Antibody variants against an FCP1 homology domain-containing protein

A tyrosine on a helix, with a tryptophan nearby and a loop running alongside, marks this site on the FCP1 homology domain-containing protein from Eubacteriales. The binder is an antibody Fv, numbered sequentially along each chain. No affinity was measured, and every structure and outcome here is a prediction.

Target: MLEPKEVNLSPMPKTWILDLDGTIVVHDGPYILGHDKFLPGAKEFLDGISEDDMIIFLTARGEWEKEHTLRFLKENHVRYDHIIFGAGQGERVLINDNKPDGLVTAVAVNTTRDKFCQTKFQTDYNLGTRFD

Starting Fv: VH: EVQLVQSGAEVKKPGSSVKVSCKASGGIFREFGISWVRQAPGQGLEWMGVIVLKSGTINYAQKFQGRVTITADESTSTAYMELSSLRSEDTAVYYCARYGPESSSDYSEMYWGQGTLVTVSS VL: NFMLTQPHSVSESPGKTVTISCTRSSGSISDDDVQWYQQRPGSAPTTVIYDNSKRASGVPDRFSGSIDSSSNSASLTISGLKTEDEADYYCQSYDSSLKILVFGGGTKLTVL

Folding the sequences together gives this model.
Amino acid sequence: MLEPKEVNLSPMPKTWILDLDGTIVVHDGPYILGHDKFLPGAKEFLDGISEDDMIIFLTARGEWEKEHTLRFLKENHVRYDHIIFGAGQGERVLINDNKPDGLVTAVAVNTTRDKFCQTKFQTDYNLGTRFD
Amino acid sequence: EVQLVQSGAEVKKPGSSVKVSCKASGGIFREFGISWVRQAPGQGLEWMGVIVLKSGTINYAQKFQGRVTITADESTSTAYMELSSLRSEDTAVYYCARYGPESSSDYSEMYWGQGTLVTVSS
Amino acid sequence: NFMLTQPHSVSESPGKTVTISCTRSSGSISDDDVQWYQQRPGSAPTTVIYDNSKRASGVPDRFSGSIDSSSNSASLTISGLKTEDEADYYCQSYDSSLKILVFGGGTKLTVL
């Protein structure tokens, strides 16, 4: 399934790995619109991520877009811990071991280009353990 | 500084096609988005479409879908707009315009070519 | 898929202030940045304002731009009018969901 309606997550601090173009912002916005623009709901989602969670942007944008991209994020007060430029055009593959008690730790959501993620991420306090 | 220089005026018959060129000088052509905008006599500006050189994305206004083809040649730093099945109401000045880095750190400021008059007469 | 509506013409005397409106028909004016272009007869358009309120290179500070969410409109204001300001003015914004540019119908400014 490309985009589930709901994903249940543990209360433990999470790491959000987010694409930019077509996922958070309008794809090719600087080149088509003359600027970046958040997809509807994207800024609100970012603002709602717990301060305990890590945010990593992983983007195919390169050196040419770097200054503009960093300025856009700063001017819009977007919190993130890391941004990685120069990702390839192919798949982004996440490999992670599950917790011994069965918590699934490799979570992936594929969205439609230019339609921000509709998945609801909910905390299920029955998921995960603090001792692993 | 970036300059956009367009091909010369053309006179066309209904039903034919026209291909207007837009040569960029200055900047790095691959980093441009090139838009095409037309203006019929005494009328306003009408956006036709865009090509993003870096990604190869091409997007057209719905009104022109099926009649307009936008291309580019990186080796000559030239964008092209071809409009087919010409009608008298296609008589207009056709402009190319661009966003992109090089002489400006701000993508939003648009720079325009001088325009190309295309006259469609029976 | 919205329209930008401008008055067909405005006029004012040298030294005075004029404001040209640009009203968005659907969605919010604040959703997508507004640009303003000046076009003198026989010439290509040139940018005067971009990103709602930023002046383009070489544009005097008597040109200013703003948006107003309550009237769902943008405005170009030209103070200290000069005869050289006589031109057609176009607003432009974006429909970012369709990835298209939208132009207003244009306003002829006459300086009496």
């Amino acid at each position: 399934m490309l985009e589930p309606k709901e994903v249940n997550l543990s209360p433990m601090p999470k790491t959000w790995i987010l694409d930019l173009d077509g996922t958070i912002v309008v794809h090719d916005g600087p080149y088509i619109l003359g600027h970046d623009k958040f997809l509807p709901g994207a800024k609100e989602f970012l603002d709602g991520i717990s301060e305990d969670d890590m945010i990593i942007f992983l983007t195919a944008r390169g050196e040419w877009e770097k200054e503009h991209t960093l300025r856009f994020l700063k001017e819009n007060h977007v919190r993130y811990d890391h941004i990685i430029f120069g990702a390839g055009q192919g798949e982004r593959v996440l490999i992670n071991d599950n917790k011994p008690d069965g918590l699934v730790t490799a979570v992936a959501v594929n969205t439609t280009r230019d339609k921000f993620c509709q998945t609801k991420f909910q905390t299920d306090y029955n998921l995960g353990t603090r001792f692993d | 500084e970036v300059q956009l220089v367009q091909s010369g005026a053309e006179v066309k018959k209904p039903g034919s096609s026209v291909k207007v060129s837009c040569k960029a000088s200055g900047g790095i052509f691959r980093e441009f988005g090139i838009s095409w905008v037309r203006q019929a006599p005494g009328q306003g500006l009408e956006w036709m479409g865009v090509i993003v050189l870096k990604s190869g994305t091409i997007n057209y206004a719905q009104k022109f879908q099926g009649r307009v083809t936008i291309t580019a040649d990186e080796s000559t730093s030239t964008a092209y707009m071809e409009l087919s099945s010409l009608r008298s109401e296609d008589t207009a000045v056709y402009y190319c315009a661009r966003y992109g880095p090089e002489s400006s750190s701000d993508y939003s400021e648009m720079y325009w070519g001088q325009g190309t008059l295309v006259t469609v007469s029976s | 898929n919205f329209m930008l509506t401008q008055p067909h013409s405005v006029s004012e005397s040298p030294g005075k202030t004029v404001t040209i409106s640009c009203t968005r028909s659907s969605g919010s004016i604040s959703d997508d940045d507004v640009q303003w272009y000046q076009q003198r007869p026989g010439s290509a358009p040139t940018t005067v304002i971009y990103d709602n309120s930023k002046r383009a290179s070489g544009v005097p500070d008597r040109f200013s731009g703003s948006i107003d969410s309550s009237s769902n409109s943008a405005s170009l204001t030209i103070s200290g009018l000069k005869t050289e300001d006589e031109a057609d003015y176009y607003c432009q914004s974006y429909d970012s969901s369709l990835k298209i540019l939208v132009f207003g119908g244009g306003t002829k400014l006459t300086v009496l």

1. Heavy-chain Thr57 to Lys, in CDR-H2, is predicted to be strongly deleterious. Threonine hydrogen bonds to target Asp28. Lysine might seem a good partner for an aspartate, but the variant cannot be placed reliably, so perhaps this spot needs a short hydrogen-bond donor.

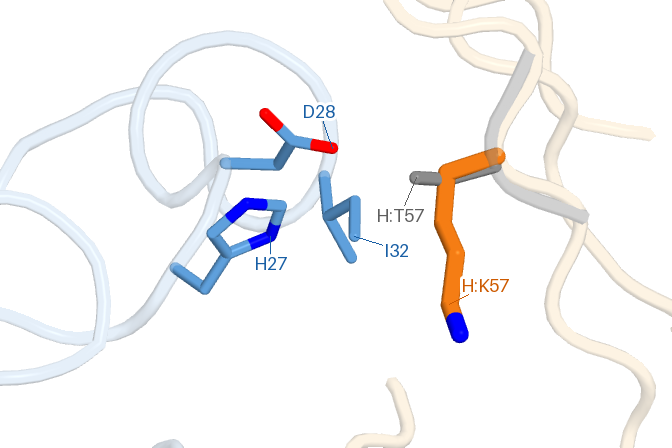
Heavy-chain Thr57 (gray) to Lys (orange), overlaid on the parent pose, with target His27, Asp28 and Ile32 (blue). In every panel, a dashed line is a polar contact in that particular model; the description keeps to bonds found in a majority of the models.

2. With heavy-chain Ser55 to Ile in CDR-H2 and Ser108 to Asp in CDR-H3, predicted binding is greatly reduced. The first serine hydrogen bonds to target Asp28, the second to the target Gly34 backbone. Neither replacement has a hydroxyl to donate, and with no dependable model of the complex, either could be responsible.

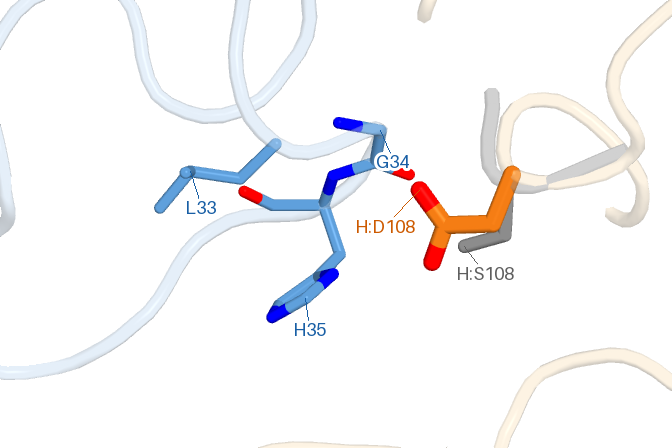
Heavy-chain Ser108 to Asp, overlaid on the parent pose, with target Leu33, Gly34 and His35.

3. Heavy-chain Ser55 to Glu, with light-chain Leu101 to Ile in CDR-L3, gives a much poorer predicted binder. Its binding geometry is uncertain. The leucine only grazes target Ile32, so repulsion between the new glutamate and target Asp28 seems the likelier cause, though this step cannot separate the mutations.

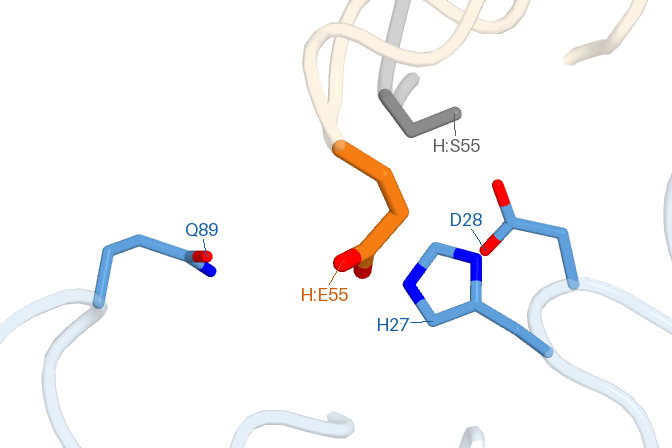
Heavy-chain Ser55 to Glu, with target His27, Asp28 and Gln89.

4. Heavy-chain Gly33 to Glu, in CDR-H1, is predicted to be severely damaging. The glycine lies just within reach of target Tyr31, and the variant finds no convincing binding mode. There may be no room for a side chain.

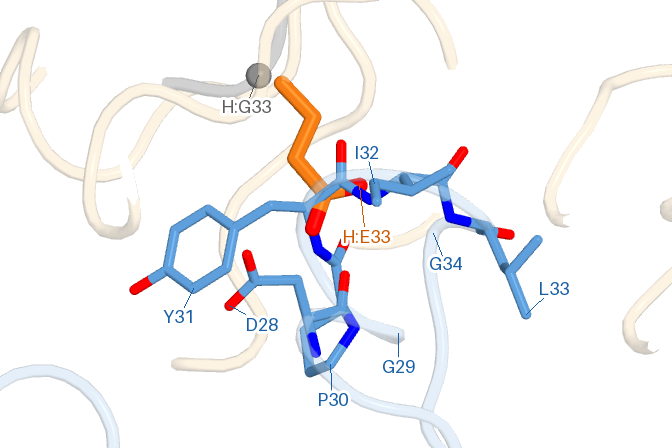
Heavy-chain Gly33 to Glu, overlaid on the parent pose, with target Asp28 through Gly34.

5. Heavy-chain Glu31 to His, in CDR-H1, is predicted to be beneficial. Glutamate hydrogen bonds to target Tyr31 and rests on Trp64, but sits near the target's similarly charged Glu65. Histidine gives up the hydrogen bond and stays against the tryptophan, while heavy-chain Pro101 gains contact with target Tyr31. Relief of repulsion plausibly helps, and this variant becomes the parent sequence.

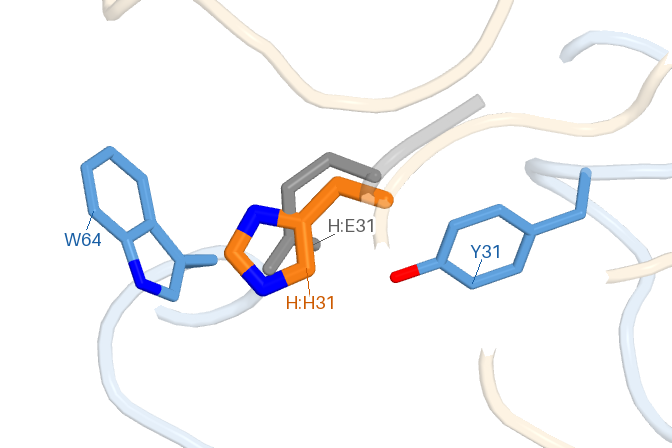
Heavy-chain Glu31 to His, with target Tyr31 and Trp64.

6. Heavy-chain Gly33 to Leu is expected to give a far weaker binder. The glycine's marginal contact with target Tyr31 again gives way to an uncertain complex. Since charged and hydrophobic replacements fare alike, size or backbone conformation is probably the constraint.

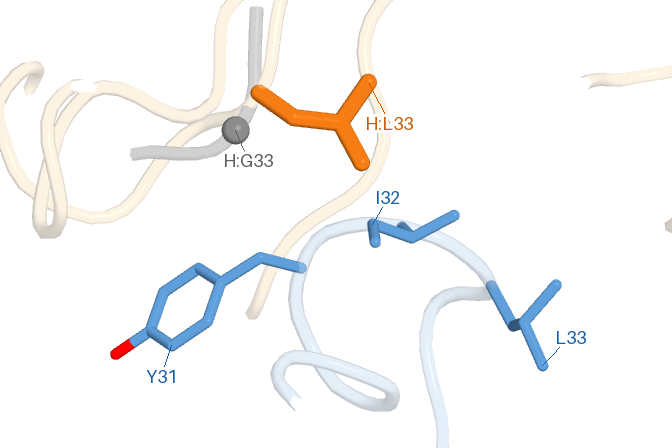
Heavy-chain Gly33 to Leu, with target Tyr31, Ile32 and Leu33.

7. Heavy-chain His31 to Val reduces predicted binding. Valine touches target Tyr31 as well as Trp64, but heavy-chain Val52 loses contact with target Asp28 and Ile32, and heavy-chain Pro101 with target Tyr31. A branched side chain may seat the loops less well than a flat ring.

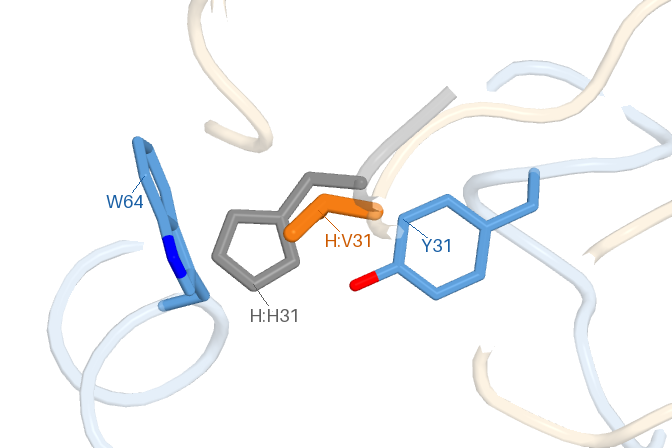
Heavy-chain His31 to Val, with target Tyr31 and Trp64.

8. Heavy-chain Ser105 to Pro in CDR-H3, with light-chain Asp33 to Tyr in CDR-L1, is predicted to be advantageous. Proline trades a backbone hydrogen bond to target Arg71 for packing against target Pro30, Tyr31, Trp64 and His68. Tyrosine lies against target His35, which aspartate hardly reaches. Together, these ring contacts apparently outweigh the packing lost by heavy-chain Ile28 and Pro101. Both mutations enter the parent sequence.

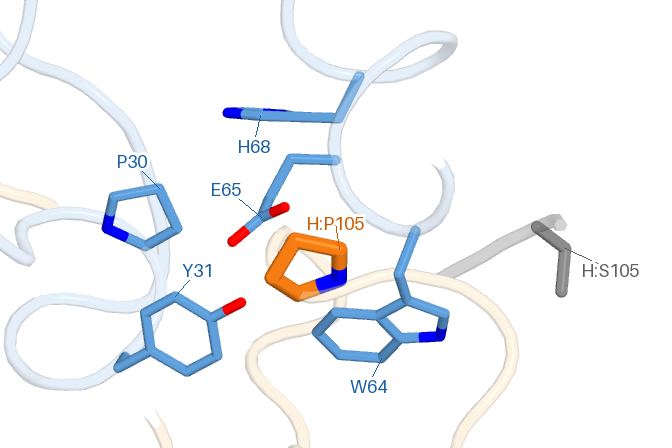
Heavy-chain Ser105 to Pro, parent overlaid on the new pose, with target Pro30, Tyr31, Trp64 and His68.

9. Combining heavy-chain Ser55 to Tyr with light-chain Asp31 to Glu, in CDR-L1, yields a poorer predicted binder. Tyrosine replaces the hydrogen bond to target Asp28 with packing on that residue and Tyr31, and bonds to target Glu65, against which heavy-chain Lys54 stops packing. Glutamate keeps the backbone bond to target Lys37 and adds a salt bridge. The gains seem not to repay the disturbance in CDR-H2.

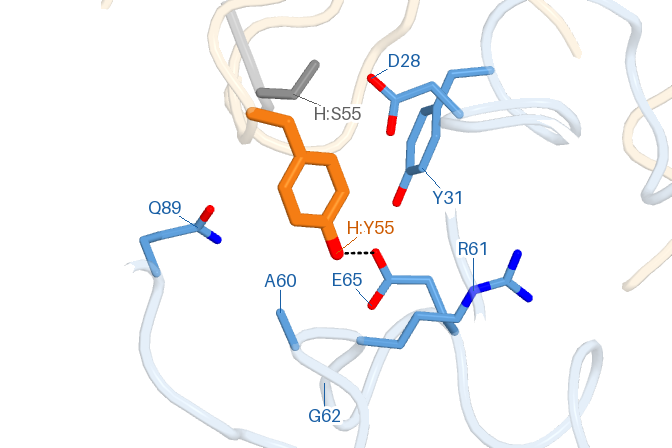
Heavy-chain Ser55 to Tyr, with target Asp28, Tyr31 and Glu65.

10. Predicted binding falls sharply when light-chain Asp32 goes to Phe and Tyr33 to Leu. Phenylalanine contacts target Leu33 and Lys37 but cannot keep the salt bridge to that lysine. Leucine still meets target His35 and adds a backbone hydrogen bond. Hydrogen bonds from heavy-chain Tyr99 and light-chain Ser96 vanish, suggesting that the pair unsettles a wider polar network.

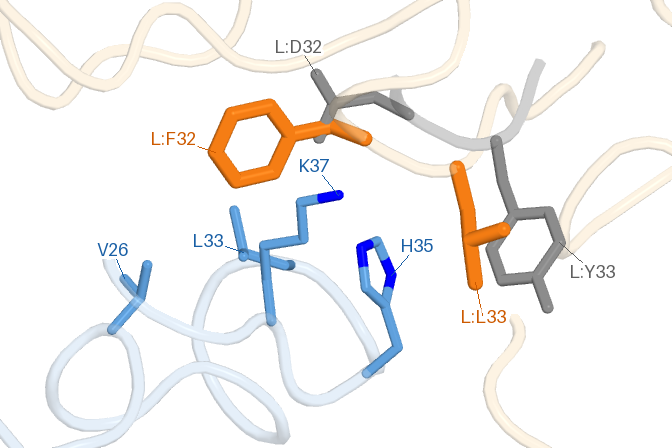
Light-chain Asp32 to Phe and Tyr33 to Leu, with target Leu33, His35 and Lys37.

11. Heavy-chain Lys54 to Tyr in CDR-H2 and Glu102 to Leu in CDR-H3 together improve predicted binding. Tyrosine exchanges a salt bridge with target Glu65 for packing on Trp64. Where glutamate merely brushes that tryptophan, leucine settles against target Pro30, Tyr31 and His68. Heavy-chain Tyr107 also gains hydrogen bonds to the target Gly34 and His35 backbone. This ring-rich surface appears to suit hydrophobic partners, and both mutations are carried forward.

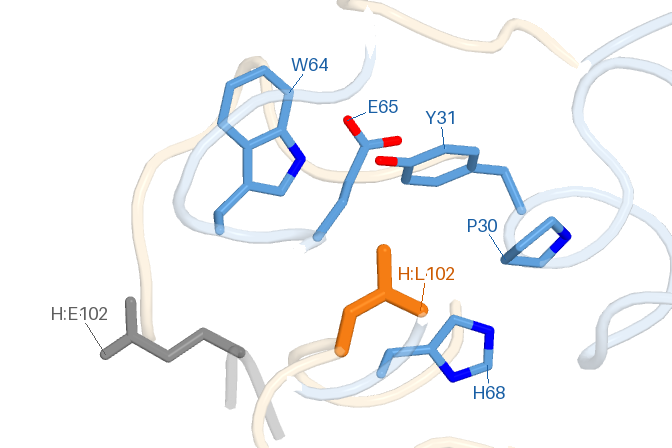
Heavy-chain Glu102 to Leu, parent overlaid on the new pose, with target Pro30, Tyr31, Trp64 and His68.

12. Heavy-chain Val52 to Trp in CDR-H2, with Tyr107 to Ser in CDR-H3, is predicted to be highly deleterious. Of valine's target partners, Asp28, Tyr31 and Ile32, tryptophan keeps only Tyr31. Serine just skims target Gly34, losing tyrosine's hydrogen bonds and its packing on target Pro30 and His68. Crowding at one position, a gap at the other, or both could explain this.

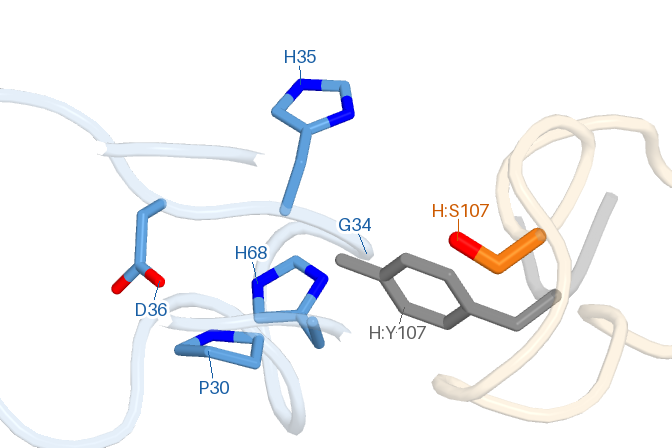
Heavy-chain Tyr107 to Ser, with target Pro30, Gly34, His35 and His68.

13. Heavy-chain Val50 to Leu and Ser55 to Gly, both in CDR-H2, leave predicted binding essentially unchanged. Leucine covers target Ile32 as valine does. Glycine loses the hydrogen bond to target Asp28, but heavy-chain Thr57 adds packing and a backbone bond there, which may compensate. The parent sequence stays.

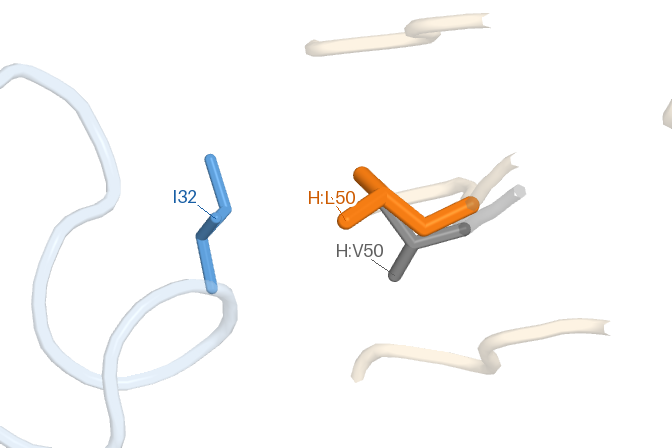
Heavy-chain Val50 to Leu, with target Ile32.

14. Heavy-chain His31 to Val, now in the current parent sequence, is again expected to make a weaker binder. Histidine rests on target Trp64, whereas valine this time holds no stable target contact. Extra packing by heavy-chain Tyr99 and Tyr107 apparently does not make up for it.

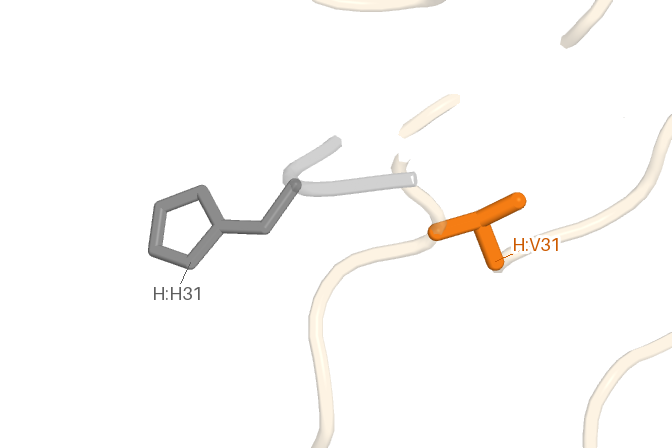
Heavy-chain His31 to Val, parent overlaid on the new pose, with no target residue near enough to draw.

15. Heavy-chain Tyr107 to Glu, with light-chain Asp95 to Thr in CDR-L3, is predicted to be neutral. Glutamate swaps tyrosine's bonds to the target backbone for a hydrogen bond to target His68 and a salt bridge with Arg71. Threonine brushes target Leu33, where aspartate has no lasting contact. Elsewhere, hydrogen bonds gained by the heavy chain seem to balance those lost by the light chain. Neither mutation is kept.

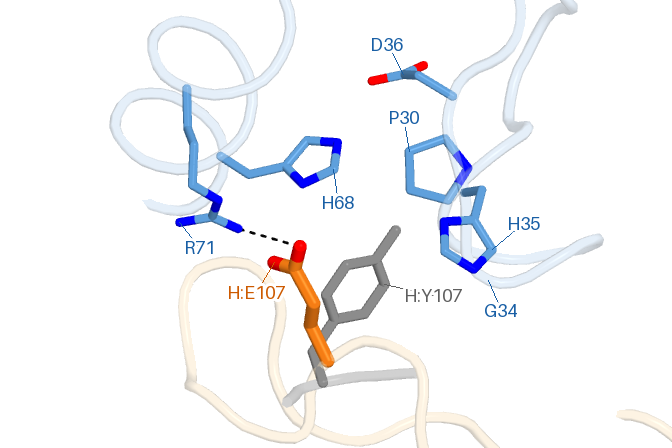
Heavy-chain Tyr107 to Glu, with target Gly34, His35, His68 and Arg71.

The best design is the parent sequence from step 11, a far better predicted binder than the start, with a confidently modelled interface. It carries heavy-chain His31, Tyr54, Leu102 and Pro105, and light-chain Tyr33.

Final Fv: VH: EVQLVQSGAEVKKPGSSVKVSCKASGGIFRHFGISWVRQAPGQGLEWMGVIVLYSGTINYAQKFQGRVTITADESTSTAYMELSSLRSEDTAVYYCARYGPLSSPDYSEMYWGQGTLVTVSS VL: NFMLTQPHSVSESPGKTVTISCTRSSGSISDDYVQWYQQRPGSAPTTVIYDNSKRASGVPDRFSGSIDSSSNSASLTISGLKTEDEADYYCQSYDSSLKILVFGGGTKLTVL

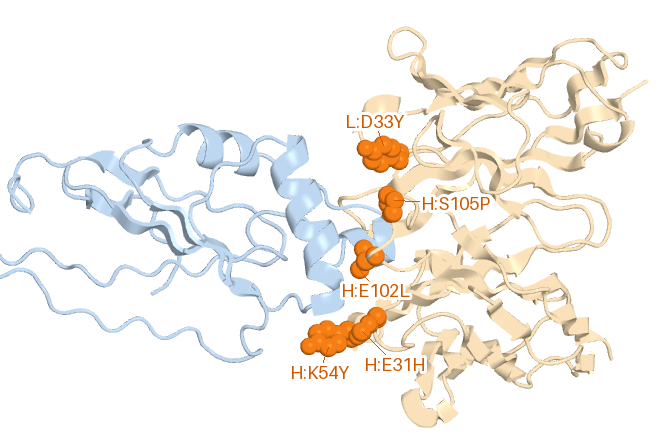
The final complex, target pale blue and binder pale orange, with side chains that differ from the start as orange spheres.

The predictions favor rings and hydrophobic side chains against target Pro30, Tyr31, Trp64 and His68, supplied by heavy-chain His31, Tyr54, Leu102 and Tyr107, and against target His35, supplied by light-chain Tyr33. Heavy-chain Pro105 packs on the first patch when introduced, though it is not among the final contacts. Of the retained mutations, only the histidine is tested alone. Aliphatic residues at heavy-chain 50 and 52 cover target Ile32, and heavy-chain 107 may also accept a glutamate that reaches target Arg71.

Around this core, the models favor short polar groups: heavy-chain Ser55 and Thr57 at target Asp28, heavy-chain Ser108 at the target Gly34 backbone, and acidic light-chain Asp32 at target Lys37. Heavy-chain Tyr99 and light-chain Tyr94, Ser96 and Lys99 also hold this stretch of the target but are never varied. The predictions argue against replacing heavy-chain Gly33, and against valine at heavy-chain 31 or lysine at 57. Paired mutations further caution against enlarging heavy-chain 52 or 55, or trading the salt bridge at target Lys37 for hydrophobic contact.